# A minibinder against a Parageobacillus NUDIX protein

This site on a NUDIX domain-containing protein from Parageobacillus poses a mixed chemical problem. Its strands present aliphatic and aromatic side chains alongside charged groups and exposed backbone, so a binder has to cover greasy surface while satisfying the polar atoms it takes out of water.

Target sequence: MAEARIFGDRLEHVHYHVRKGAYAVSINDGMVAAVKTPTGYFLPGGGLEGTEILENCLKREVLGETGHHIRILLFIGRAQKYFYSTTFHDYMDSAGFFYIAEMWESTILFAKKTTN

Starting binder, 64 residues: MRERYTPEEIERAIRLAPGIIERLWAGGPDPDEPYDGVKDPEERRRLEAEARRQRELVFLPADQ

Co-folded model of the target and the binder:
């Protein structure tokens, strides 16, 4: 397995809040799928919940974010991002696990009208 | 029949992924920071969930 890529500077003797997440790289016709939100563009995916495994986390997050099912093709690596939140004086250790995945057809379960 | 990546497409995706991760994961704003000031955990969860419901799937150039 390749070594994890490191972004940011990890400080010695600092307590970090650790977060794990699974993310999908889905490329079609030279374009990569991303999620646009009011706060920016993000790679589809998100953080683990409870005791779920990474692949289930990824499928759940992508379905919820995009309405698409995915086929996970392979694990391509992991990365760490160390950063300091100046708003809350918290050091963050974000661990990302990345997969190449193929998006299938649109599922309108979460995007079709208000579901109430 | 052929709705899937070919081996060549997979190899290209592997080659492009480091830049994509850097741009869309490492280089993006911290998705949690806008809500770190919200003291009530349930209110924070509601705000984060609402932001996710307002998301839009888009497609960006893979080789930037």
């Amino acid at each position: 397995m390749a070594e994890a890529r490191i972004f940011g500077d990890r400080l010695e003797h600092v307590h970090y809040h650790v977060r794990k997440g699974a993310y999908a790289v889905s490329i079609n016709d030279g374009m990569v799928a991303a999620v646009k939100t009011p706060t920016g563009y993000f790679l589809p995916g998100g953080g683990l919940e409870g005791t779920e495994i990474l692949e289930n986390c990824l499928k759940r997050e992508v379905l919820g974010e995009t309405g698409h099912h995915i086929r996970i093709l392979l694990f391509i690596g992991r990365a760490q991002k160390y950063f300091y939140s100046t708003t809350f004086h918290d050091y963050m250790d974000s661990a990302g696990f990345f997969y190449i995945a193929e998006m299938w057809e649109s599922t309108i379960l979460f995007a079709k009208k208000t579901t109430n | 029949m052929r709705e899937r990546y070919t081996p060549e497409e997979i190899e290209r995706a592997i080659r492009l992924a480091p830049g994509i991760i850097e741009r869309l994961w490492a280089g993006g704003p911290d998705p949690d920071e806008p809500y770190d000031g919200v003291k009530d955990p349930e209110e924070r969860r509601r705000l984060e969930a609402e932001a996710r419901r307002q998301r839009e799937l888009v497609f960006l150039p893979a080789d930037q």

All structures and effects on binding here are computed, not measured, and reflect a structural model's judgment of the interface. Each mutant is compared with the parent sequence, the best design up to that point.

## The central loop and the chain ends

The binder with G37H is predicted to match the parent sequence, which stays unchanged. Binder Gly37 grazes target Phe88, and histidine only brushes target Thr87, suggesting that this loop position contributes little.

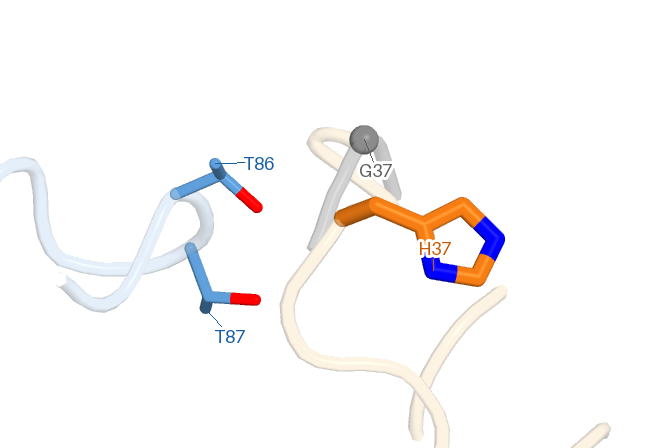
G37H near target Thr86 and Thr87, with the old binder overlaid on the new pose (old side chain gray, new orange, target residues blue). In every panel, a dashed line is a polar contact in that particular model; some don't hold up in repeat predictions, and the text doesn't count them.

According to the structural model, A13E/I21F/E33D/A62S decreases binding, and the set is dropped. Binder Ala13 rests against target Ile100, a contact that glutamate loses. A charge beside this nonpolar patch may outweigh the wider reach of binder Phe21, though no substitution is isolated.

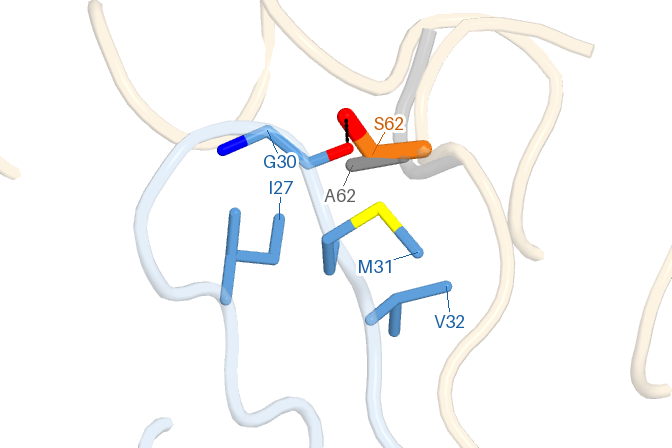
A62S with target Ile27, Gly30, Met31 and Val32.

Next is E3L, expected to bind as tightly as the parent sequence, which is retained. Either side chain at this binder loop position only skims target Glu102.

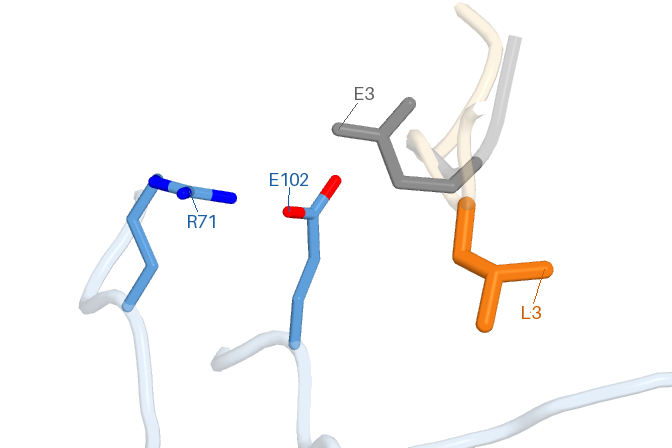
E3L with target Arg71 and Glu102.

The A13S/P18Q/L24R/A62F mutant is judged worse in predicted binding and is discarded. Binder Arg24 loses leucine's packing and backbone hydrogen bond with target Leu43. Binder Gln18 and Phe62 give up backbone hydrogen bonds to target Arg5 and Gly30, respectively, and binder Ser13 loosens its hold on target Ile100. Any of these losses could contribute.

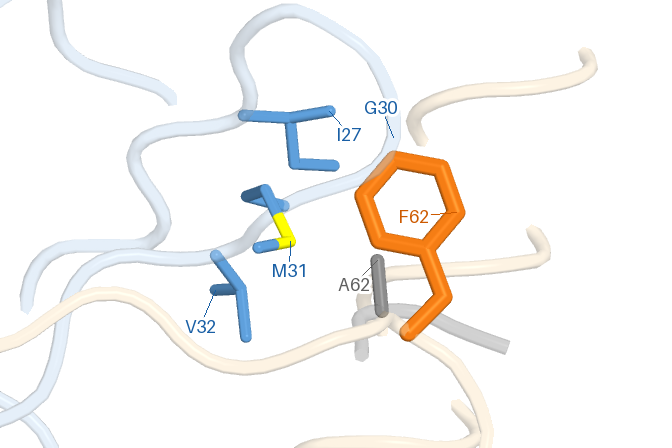
A62F with target Ile27, Gly30, Met31 and Val32.

The binder with G28E is predicted to outbind the parent sequence and replaces it. Binder Gly28, just past the first helix, offers only a backbone hydrogen bond to target Lys81. Glutamate keeps that bond and lies against target Tyr41 and Phe42, while binder Ile20, Leu24 and Trp25 gain contacts along target residues 41 to 43. No salt bridge appears for Glu28, so the benefit plausibly comes from its methylene groups covering aromatic surface and from a better seated helix.

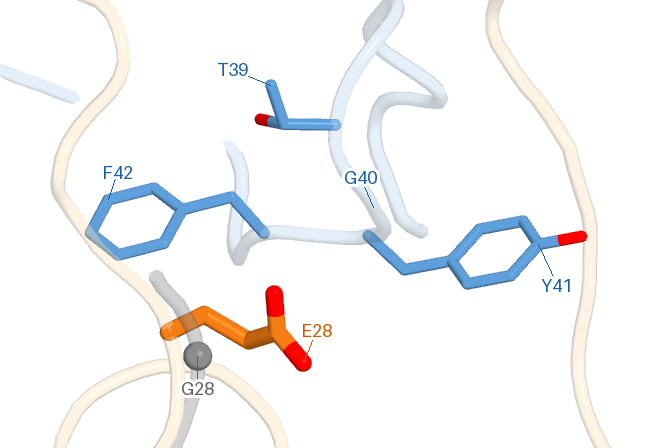
G28E with target Thr39, Gly40, Tyr41 and Phe42.

On this new background, the model indicates that E3L decreases binding, so it is left out. Binder Leu3 remains at the fringe, near target Asn28 and Glu102, and its own contacts do not explain the decline. Farther away, binder Ile20 parts from target Val25, and binder Trp25 from target Phe42.

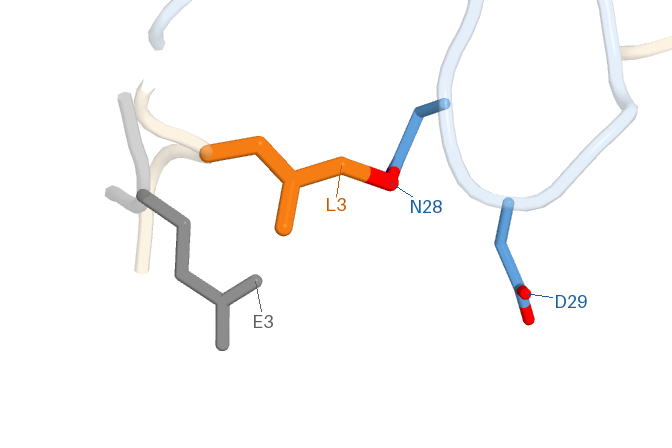
E3L with target Asn28 and Asp29.

R2N/E28L/P34A/R55P yields a predicted looser binder than the parent sequence and is not kept. Salt bridges from binder Arg2 to target Glu102 and from binder Arg55 to target Glu65 disappear. Binder Leu28 still meets target Phe42 but loses target Tyr41 and Lys81. The missing charge pairs are one plausible cost.

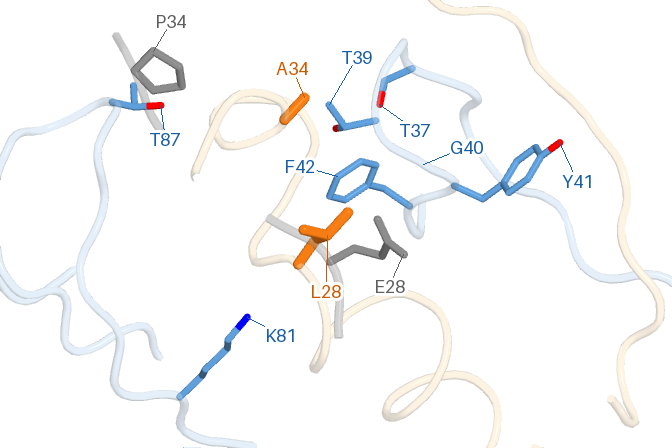
E28L and P34A with target Thr39, Tyr41, Phe42, Lys81 and Thr87.

## The first helix, the strand and their adjoining loops

Computed binding for Y5F/A17I/L57E/L60Y is far worse, and the parent sequence stands. Binder Phe5 lacks the hydroxyl that bonds to the backbone of target Ile27. In the binder's strand, Glu57 hydrogen-bonds to target His68 but abandons leucine's packing against target Thr66 and Met103. Binder Ile17 reaches target Ile76 and Ile100 as its helix neighbors lose their nonpolar contacts. The large drop may combine several of these disruptions.

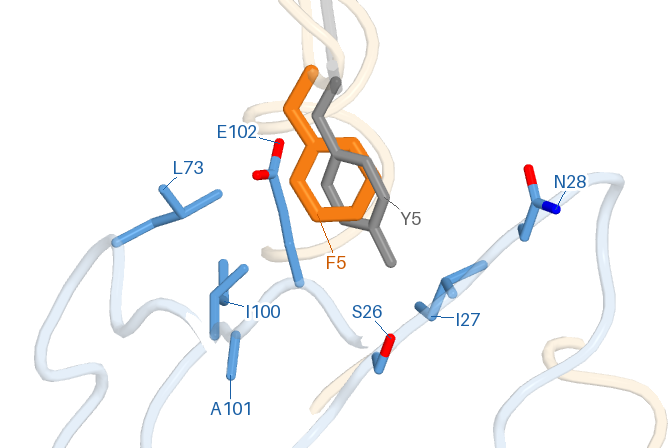
Y5F with target Ile27, Leu73, Ile100 and Glu102.

The binder with R2V is predicted to underperform the parent sequence, so arginine stays. Valine trades a salt bridge with target Glu102 for contact with target Trp104. This single substitution suggests that charge pairing is worth more here than a small hydrophobic contact.

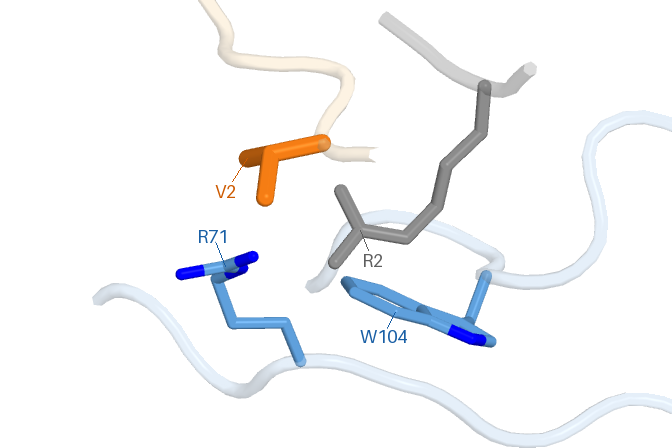
R2V near target Arg71 and Trp104, with the old binder overlaid on the new pose.

In the model, I21L/E33A/D36N/F59I decreases binding and is set aside. Binder Leu21 and Ile59 preserve their packing partners, which points toward the central loop. There, binder Ala33 cannot hydrogen-bond to target Ser85 as glutamate does, and neutral Asn36 loses aspartate's salt bridge to target Arg19.

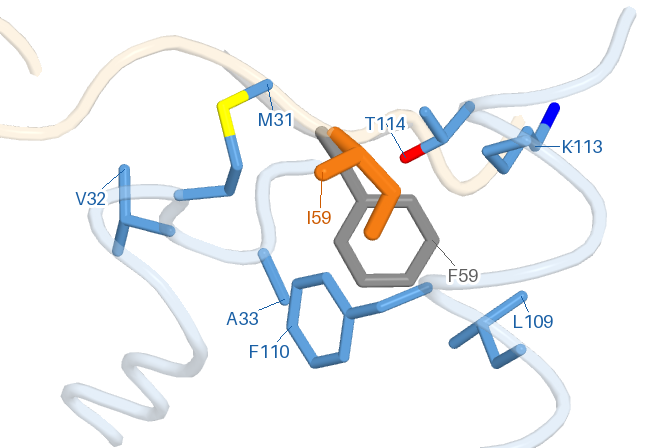
F59I with target Met31, Ala33, Leu109 and Phe110.

With L24W/W25Q/E28Y/P34D, the binder is expected to be far looser than the parent sequence, and it is rejected. Binder Trp25 ordinarily fills a broad pocket that includes target Tyr23, Ala79, Lys81, Gly96 and Phe98. Glutamine vacates most of it. The new binder Trp24 moves in but leaves target Leu43, so a ring at the adjacent position apparently cannot replace the leucine and tryptophan pair. The loop substitutions may also contribute.

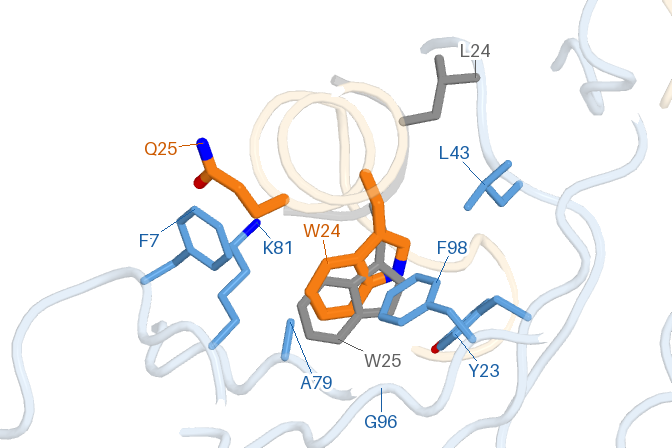
W25Q and L24W with target Phe7, Tyr23, Leu43, Ala79, Lys81, Gly96 and Phe98.

## The polar loop and the helices on either side

The E33S mutant is judged worse in modelled binding, so glutamate remains. Binder Glu33 lies against target Phe83 and hydrogen-bonds to target Ser85, whereas serine touches target Thr87 instead. Lost reach, lost charge or both could be responsible.

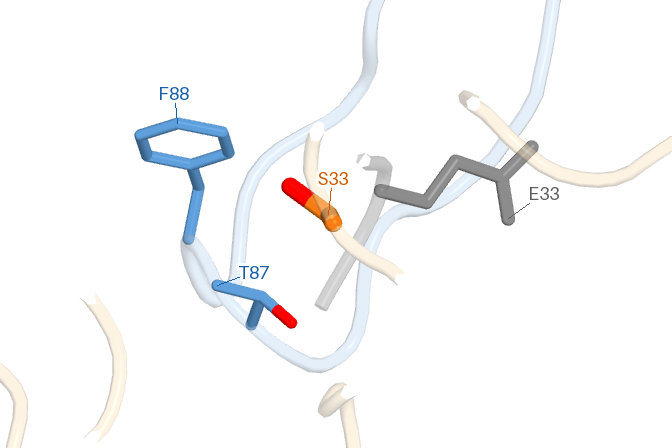
E33S near target Thr87 and Phe88, with the old binder overlaid on the new pose.

The binder with R44Q falls short of the parent sequence in predicted binding and is dropped. Binder Arg44, in the second helix, only grazes target Glu49, and glutamine has no stable partner. Weaker electrostatic attraction is possible, but these contacts explain little.

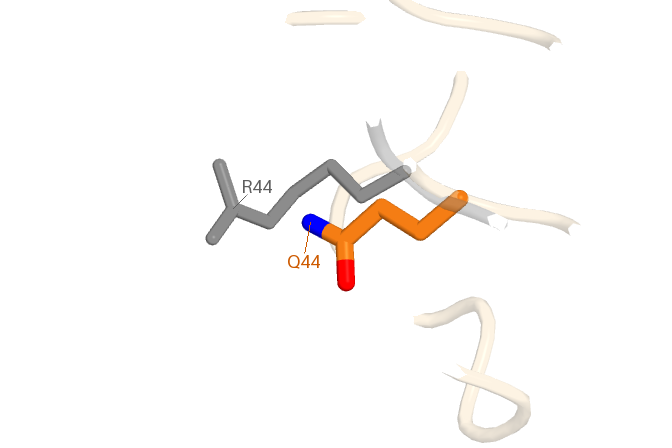
R44Q, with the old binder overlaid on the new pose and no target residue close enough to draw.

According to the model, R12Y/A17L/L24A/P29R greatly decreases binding, and the set is discarded. Binder Ala24 loses leucine's packing against target Tyr41 and Leu43, along with the backbone bond to the latter. Binder Leu17 meanwhile shifts from target Val25 to Ile76 and Phe98. Position 24 is a reasonable suspect, since every mutant that replaces it fares worse, although always with other substitutions present.

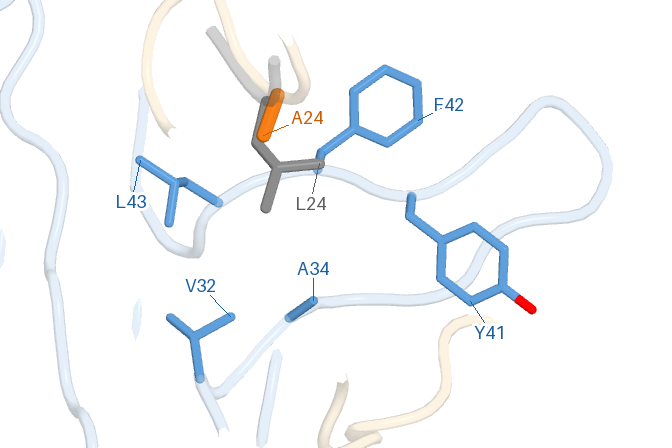
L24A with target Val32, Ala34, Tyr41, Phe42 and Leu43.

I14R/E28G/D32E/D36E gives a predicted looser binder, leaving the parent sequence in place. Binder Arg14 largely withdraws from target Ile100, and Gly28 undoes the earlier favorable substitution. Binder Glu32 gains a salt bridge to target Arg19 as position 36 loses its own, an exchange that seemingly cannot offset the lost packing.

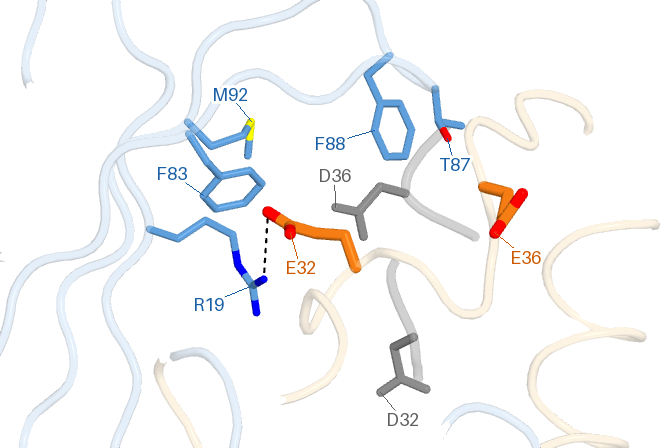
D36E and D32E near target Arg19, Phe83, Thr87, Phe88 and Met92, with the old binder overlaid on the new pose.

The E3L/A17L/G37H/R52Y mutant is judged better in predicted binding, and all its substitutions are carried forward. Binder Leu17 exchanges alanine's contact with target Val25 for Ile76 and Phe98, and neighboring helix residues change partners. In the second helix, binder Arg52 pairs with target Glu61 but also sits near the like charge of target Arg60. Tyrosine removes both interactions and hydrogen-bonds to the backbone of target Gly64.

Neither E3L nor G37H helps alone in earlier mutants, so fuller hydrophobic packing at 17 and relieved repulsion at 52 are the likelier explanations. Neither is isolated, and A17L also occurs in a far worse mutant, so it does not guarantee a gain.

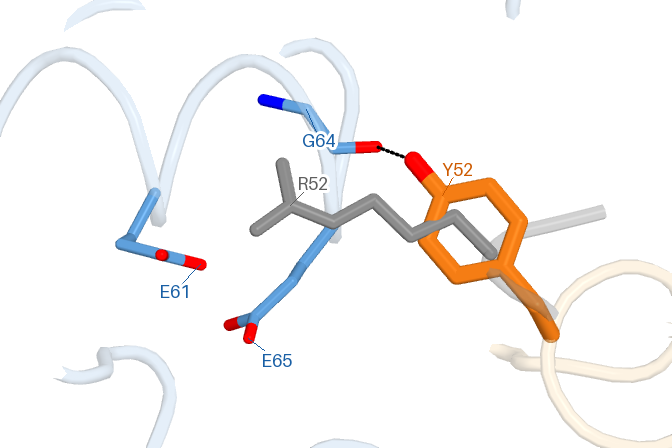
R52Y with target Glu61, Gly64 and Glu65.

## The interface as a whole

The best design overall carries E3L/A17L/G28E/G37H/R52Y. It is predicted to bind better than the starting binder, with a confidently modelled interface.

Final sequence: MRLRYTPEEIERAIRLLPGIIERLWAGEPDPDEPYDHVKDPEERRRLEAEAYRQRELVFLPADQ

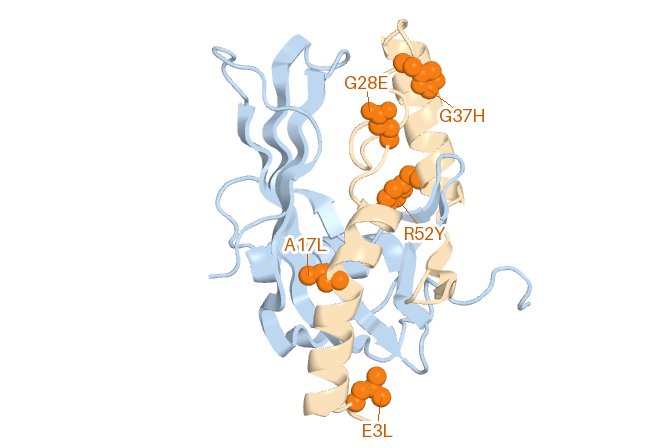
The final complex, with the target pale blue, the binder pale orange and side chains that differ from the start as orange spheres.

The predictions favor a hydrophobic helix face against the target's strands: binder Ile14 and Leu17 at target Ile76, binder Ile21 at target Phe98, binder Leu24 at target Tyr41 through Leu43, and a large aromatic, binder Trp25, in the broad pocket. Binder residues 56 to 60 add backbone pairing with target Lys36, Ala34 and Val32, supported by nonpolar side chains.

Around this core, they favor binder Arg2 and Arg44, tyrosines at binder positions 5 and 52 that bond to target backbone, and an acidic loop, including binder Glu33, facing target Arg19 and Lys81. Glutamate at binder position 28 is the only gain isolated by a single substitution, although its direct contacts do not persist in the final model.

The predictions disfavor replacing binder Leu24 or Trp25, putting charge at binder positions 13, 14 or 57, and stripping acids from the central loop. Apart from E33S, these cautions rest on mutants with several substitutions at once.